# A helical minibinder against a DUF4332 domain

The starting design was a 68-residue minibinder that laid its first and third helices against a bacterial DUF4332 domain-containing protein. All structures and binding effects described here were computed, and none was measured.

Target sequence: MYRTLEYLRGISDDDVRRLRATGIRHTNQLLHRTSLEIDRARLSKRTGITTERLLGFAHQCTLMEVSGMERHLPTIRRFGVETMKDLRAQDADDLHKKLADAVGLAGAPRHSDVQYWISQATALDIIEEPEPAPPLPVVN

Starting binder: MSDELYDRYYSELEELIDNNGSTEEFEAFFEEMRNSNPDDEEAVLLYHALYRLYLIWKLAVKFRKKQQ

Helix 1 faced a charged surface, where binder residues D3, D7 and E14 formed salt bridges among target arginines R33, R42 and R46. Binder Y6 and Y10 hydrogen-bonded to target D39, and the Y10 ring rested against target H32 and R33. Helix 3 made more hydrophobic contacts, with binder L53 against target H32, and binder I56, L59 and F63 along the target stretch from Y116 to I126. Each round made one or more substitutions in the binder and was compared with the reference, the best design up to that point.

## Along helix 3

Round 1 combined L45->R and F63->H, for a large predicted loss. Binder L45 had only grazed target I38, whereas F63 had lain against target Y116, Q120 and A123. The variant could not be placed reliably on the target. A more polar ring at position 63 may have been the problem, but the new arginine could also have contributed. The starting design remained the reference.

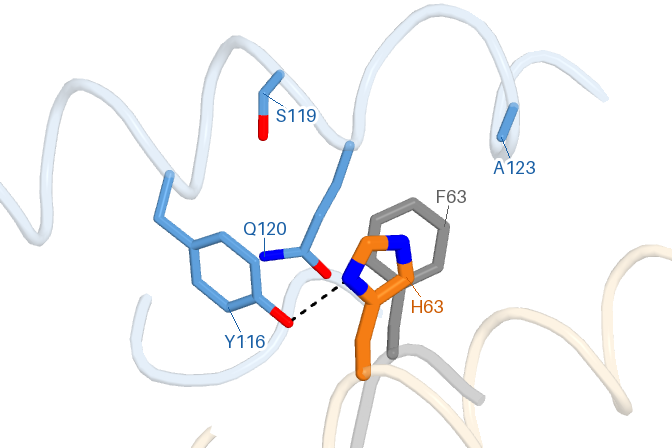
F63->H is shown with the old side chain in gray, the new one in orange, and target Y116, S119, Q120 and A123 in blue. Dashes in these pictures mark polar contacts in a single prediction; a bond that most other predictions lack is treated as absent in the text.

In round 2, S11->Q, E42->D and A49->S together gave a predicted gain. The new serine hydrogen-bonded to target D39, which alanine had only brushed. Binder Q11 made no lasting contact, the shorter D42 gave up a salt bridge to target R42, and binder E14 exchanged its bridge to target R33 for contact with H32. A small hydroxyl beside a carboxylate is a plausible source of the gain, although it was not tested alone. All three substitutions were carried forward.

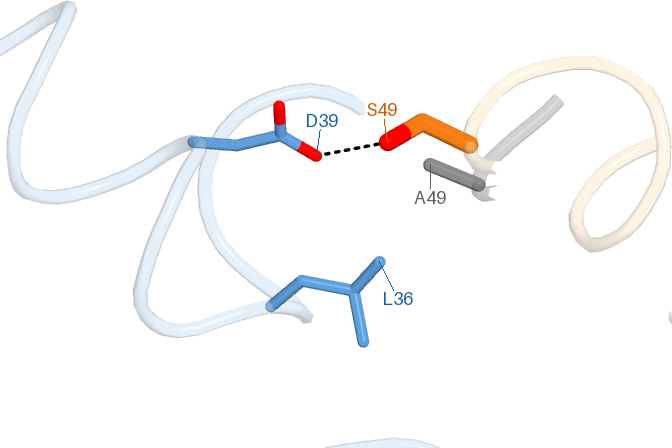
A49->S is shown beside target L36 and D39.

Round 3 made I56->F, and the modelled interface improved. Isoleucine had leaned on target I126, while phenylalanine also reached L31, E65 and L124. The broad ring probably filled a mostly nonpolar hollow that the smaller side chain had left open. This design became the reference.

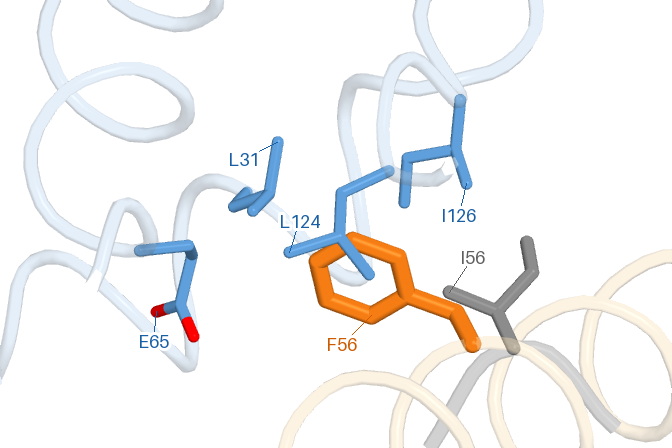
I56->F is shown among target L31, E65, L124 and I126.

F56->L, in round 4, was expected to reduce affinity. Leucine kept only the contact with target I126, much like the original isoleucine. Hydrophobicity alone therefore seemed insufficient here without the reach and shape of the ring, and F56 stayed.

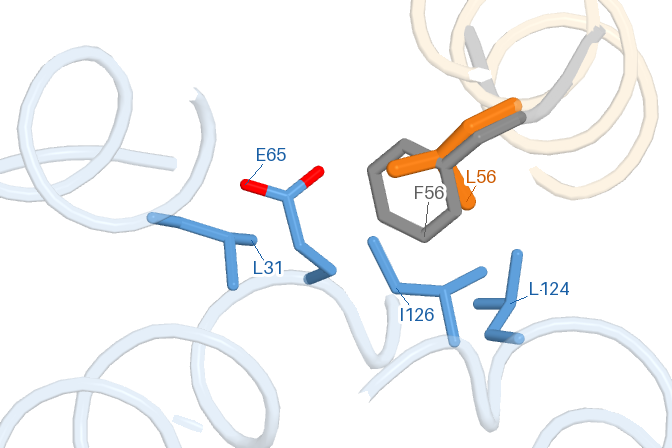
F56->L is shown with target L31, E65, L124 and I126.

## Around the rim of the interface

Round 5 introduced L13->F, E14->D and A60->K, with essentially no predicted change. Binder F13 just reached target H32. D14 kept a hydrogen bond to that histidine but lost the glutamate's other contacts, including a salt bridge to target R33 seen in the reference. K60 paired with target E65, and binder R52 and F56 gained contacts with target I127. Gains and losses may have cancelled, and the reference stood.

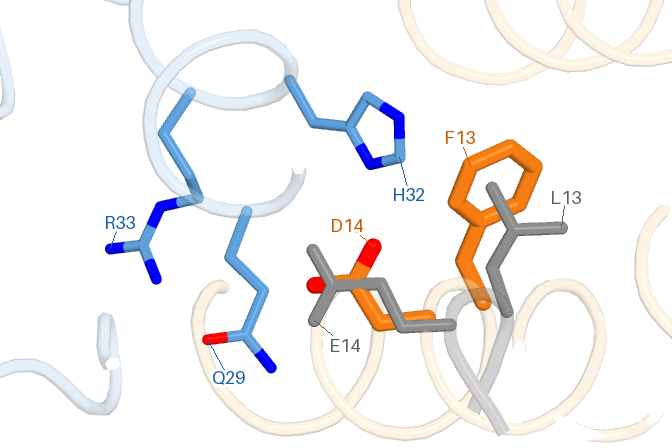
E14->D and L13->F are shown near target Q29, H32 and R33.

Round 6 tried Q67->R, which was predicted to be harmless but of no clear benefit. The glutamine had hydrogen-bonded to target S67, while arginine instead bridged to target D113 and lay against Y116. Near the end of the binder, one set of contacts seemed about as useful as the other. The substitution was not kept.

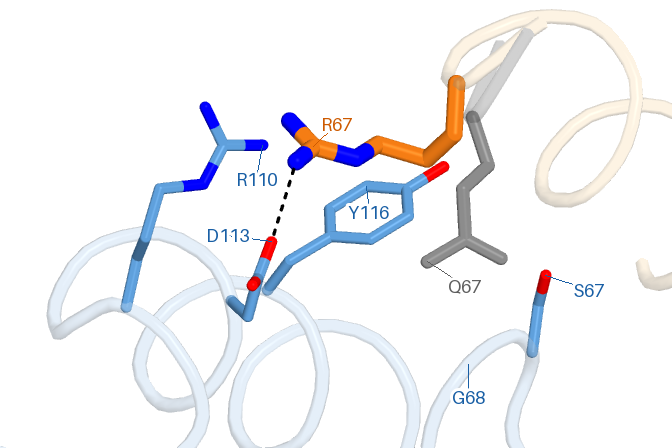
Q67->R is shown with target S67, R110, D113 and Y116.

With Y6->Q in round 7, predicted binding was about the same. Glutamine lost the tyrosine's hydrogen bond to target D39 and most of its contact with R42. Binder M1 and D3 also lost polar links to that arginine, and binder Y10 lost its hydrogen bond to the backbone of target H32. The contacts do not explain why this cost so little. The reference retained Y6.

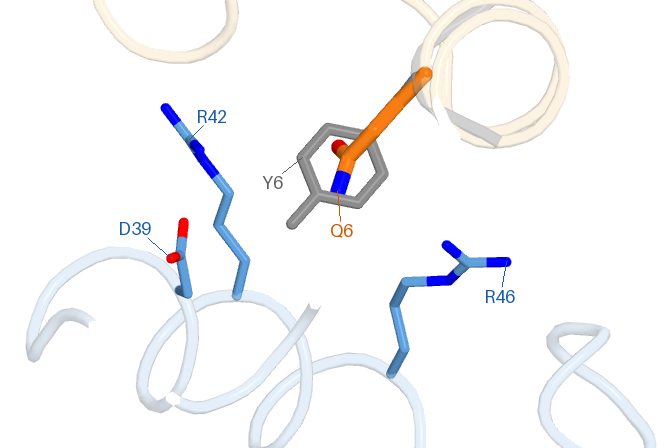
Y6->Q is shown beside target D39, R42 and R46.

## The middle of helix 1

Round 8 paired M1->Q with Y10->Q, and the modelled interface deteriorated sharply. Binder position 1 lost its backbone hydrogen bond to target R42. Q10 only skimmed target H32 and R33, without the tyrosine's hydrogen bonds to H32 and D39. A flat ring suits histidine and arginine neighbours, so its removal was a likely cause, though the two substitutions were not separated. Both were discarded.

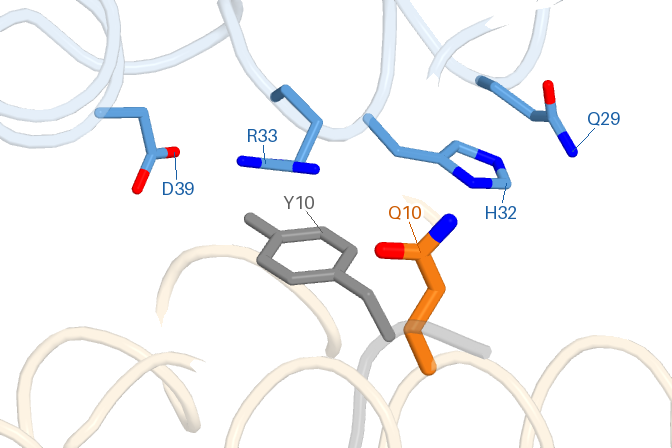
Y10->Q is shown with target Q29, H32, R33 and D39.

After D7->A, Q11->R and A60->K in round 9, the design was much less likely to bind, by the model. Alanine removed the salt bridge to target R46, binder R11 found no steady partner, and binder Y6 and Y10 lost their hydrogen bonds to target D39. K60 again paired with target E65. Since that lysine had been tolerated in round 5, the helix 1 substitutions were the likelier cause. The reference was unchanged.

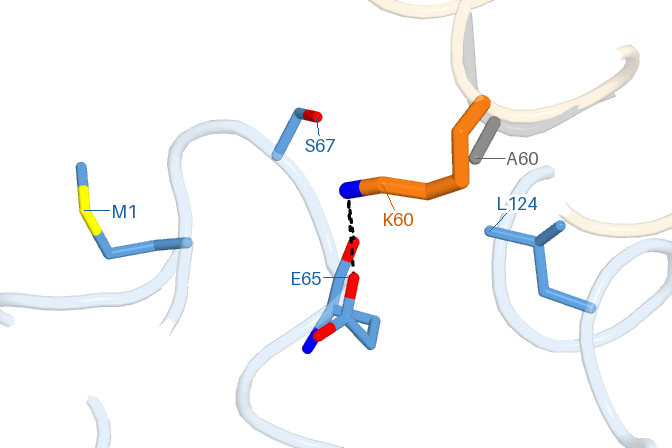
A60->K is shown near target M1, E65, S67 and L124.

Round 10 brought together Y10->R, L59->F and R64->K, a set predicted to be very harmful. No reliable bound arrangement emerged. In the reference, binder L59 had rested on target L124, and binder R64 had made only glancing contact with target S67. Arginine at position 10 would both remove the ring and put positive charge beside target R33, but its share of the loss is uncertain. None of the three was kept.

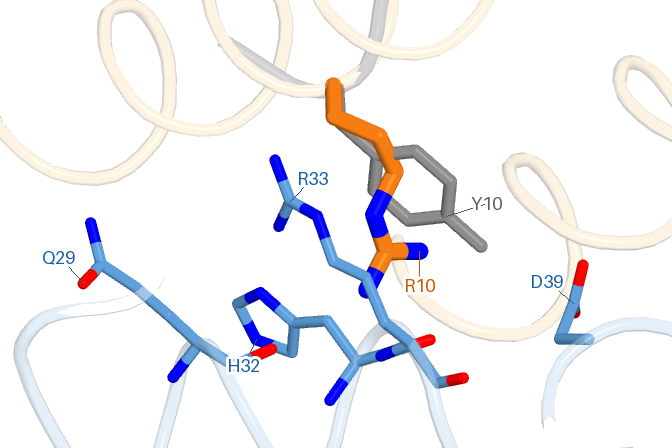
Y10->R is shown with the variant laid onto the earlier design's pose, beside target Q29, H32, R33 and D39.

Y10->E alone, in round 11, produced a large predicted loss. The model again could not settle on a complex, and this time position 10 was solely responsible. Glutamate might seem a good partner for target R33, but it offers no aromatic face and would sit near the like-charged target D39. Along with the glutamine and arginine variants, this suggested a need for the ring, and the reference stood.

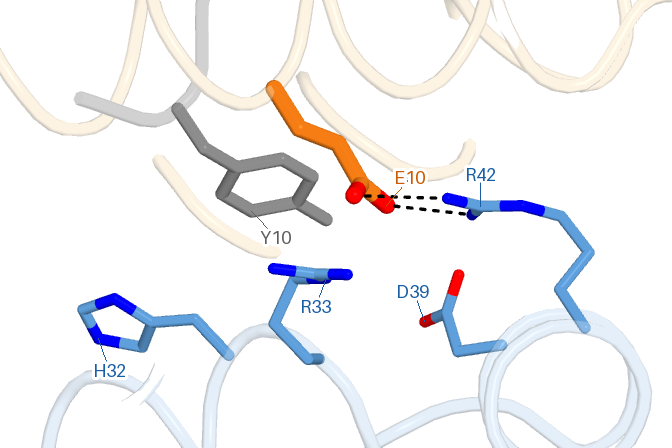
Y10->E is shown with target H32, R33, D39 and R42.

Round 12 tested D7->A by itself, and it was expected to reduce affinity greatly. The salt bridge to target R46 disappeared, as did contacts from binder M1 to target R42 and from binder E14 to target H32. Changes on both sides of position 7 suggested that the aspartate helped seat the whole helix. This substitution could have been enough to explain round 9, and it was dropped.

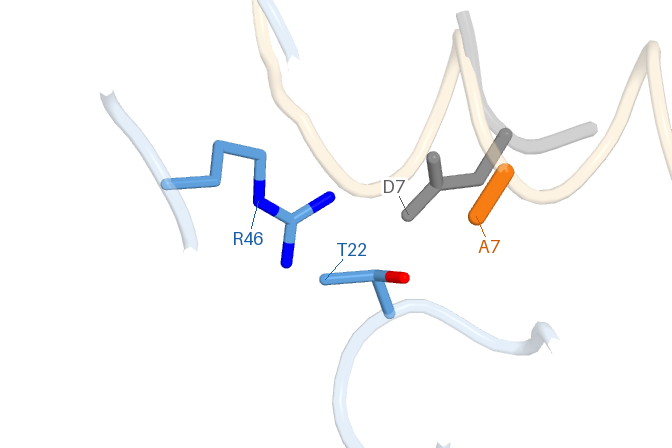
D7->A is shown near target T22 and R46.

In round 13, D7->Y made the modelled interface far worse. Tyrosine lay against target R33 and R46 and hydrogen-bonded to R46, but the salt bridge was gone, and binder M1, E14 and R52 each lost an interaction. Added surface apparently could not replace a negative charge beside these arginines, so D7 stayed.

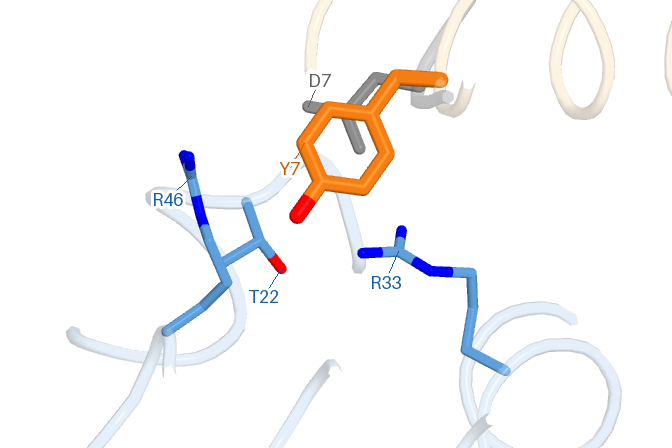
D7->Y is shown with target T22, R33 and R46.

## The contact face of helix 3

Round 14 combined R52->G, L53->I and A60->M and was predicted to be roughly neutral. Glycine gave up the arginine's hydrogen bonds to target S35 and the I126 backbone, along with its contact with L36. Binder I53 still met target H32, although binder Y10 lost its hydrogen bond there, and M60 reached target E65 and L124. Either R52 contributed little or the methionine made up for it. The set was not adopted.

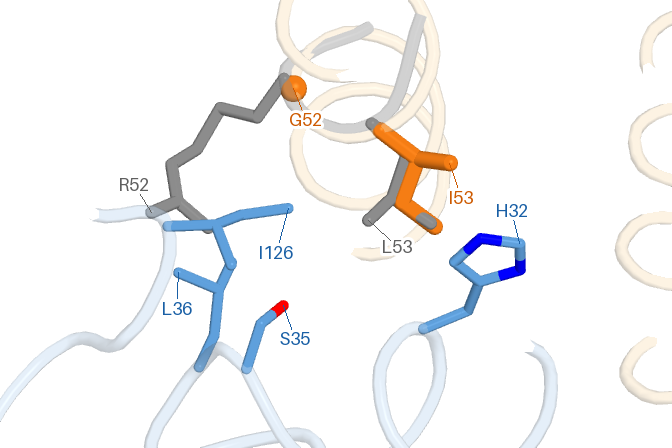
R52->G and L53->I are shown with target H32, S35, L36 and I126.

R52->Q and F56->I, in round 15, left the design far less likely to bind, by the model. It had no dependable placement from which to read new contacts. Isoleucine at position 56 had already proved less favorable than phenylalanine, so losing the ring's reach to target L31, E65 and L124 probably mattered. Removing the R52 hydrogen bonds may have added to the cost. Neither substitution was kept.

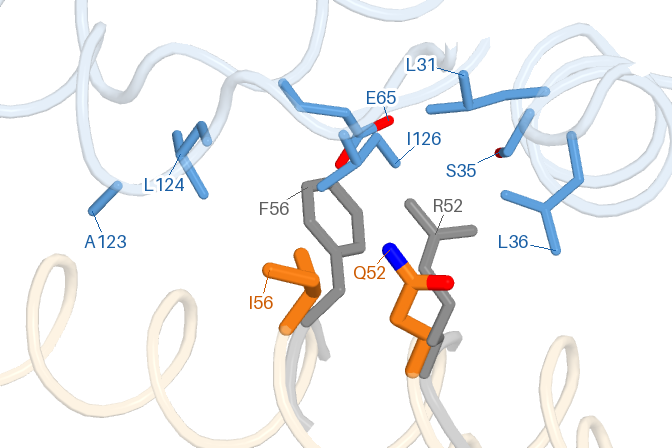
F56->I and R52->Q are shown among target L31, S35, L36, E65, L124 and I126.

Round 16 made D7->N, L53->N and R64->T, and the predicted loss was large. The bound geometry was too uncertain to interpret. Asparagine at position 7 would keep the aspartate's size but remove its charge, consistent with the earlier losses there. At position 53 it would put a polar group where leucine had covered target H32. The individual effects could not be separated, and the reference held.

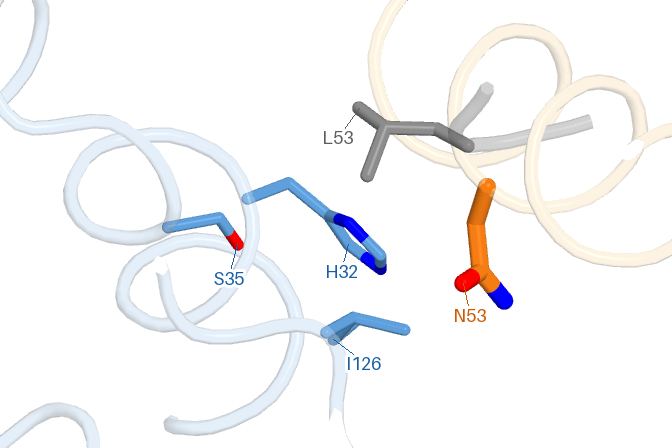
L53->N is shown beside target H32, S35 and I126.

For round 17, K62->S and F63->R were together predicted to be strongly harmful. Binder position 62 had little contact before or after. R63 kept only target A123 from the phenylalanine's patch of Y116, Q120, A123 and L124, and binder F56 lost touch with target L31 and E65. A new salt bridge from binder D42 to target R42 did not compensate. As in round 1, the result suggested a preference for a nonpolar ring at position 63 without isolating it. The pair was rejected.

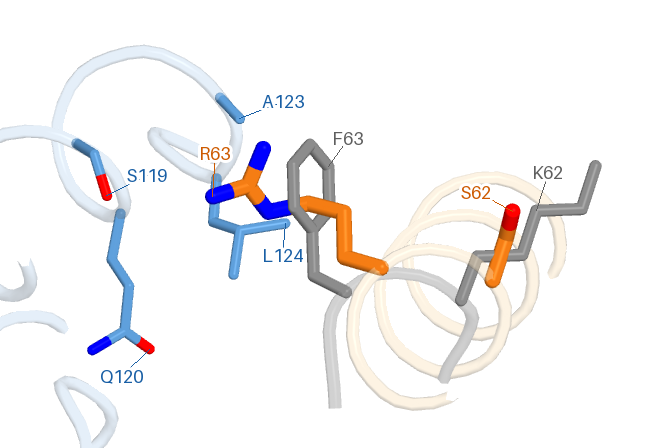
F63->R and K62->S are shown with the old binder laid onto the new pose, near target S119, Q120, A123 and L124.

## Beside target H32 and R33

Round 18 paired Y10->F with E14->D, which together were expected to enhance affinity. Phenylalanine stayed against target H32 and R33 without the tyrosine's hydrogen bonds, supporting the inference that the ring mattered more than the hydroxyl. Binder D14 kept only the hydrogen bond to target H32, as in round 5. The contacts do not explain the gain, and neither substitution can take sole credit. Both were carried forward.

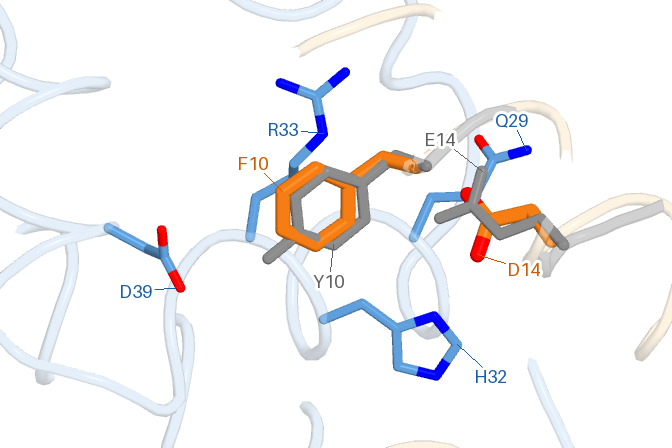
Y10->F and E14->D are shown with target Q29, H32, R33 and D39.

## The whole interface

The round 18 design was the best overall, with a large predicted gain over the start. It carried Y10->F, S11->Q, E14->D, E42->D, A49->S and I56->F.

Final binder: MSDELYDRYFQELDELIDNNGSTEEFEAFFEEMRNSNPDDEDAVLLYHSLYRLYLFWKLAVKFRKKQQ

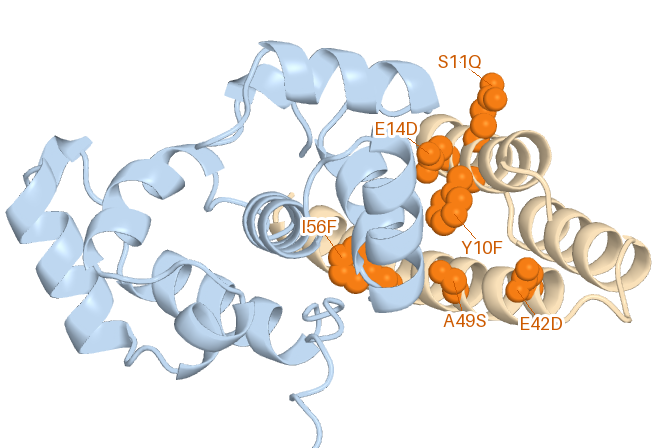
The final complex is shown with the target in pale blue, the binder in pale orange, and side chains that differ from the start as orange spheres.

On helix 1, the predictions favored an aspartate at binder position 7, facing target R33 and R46, and an aromatic ring at position 10, against target H32 and R33. On helix 3, they favored phenylalanine at position 56, spanning target L31, E65, L124 and I126. Evidence from combined substitutions also supported phenylalanine at 63, a nonpolar side chain at 53, and serine at 49 to meet target D39. Binder positions 6 and 67 tolerated the replacements tried, and extra contacts from position 60 brought no clear benefit.

By these predictions, a binder should avoid neutralizing position 7, replacing the rings at 10 or 63 with polar or charged side chains, and shrinking position 56 to leucine or isoleucine.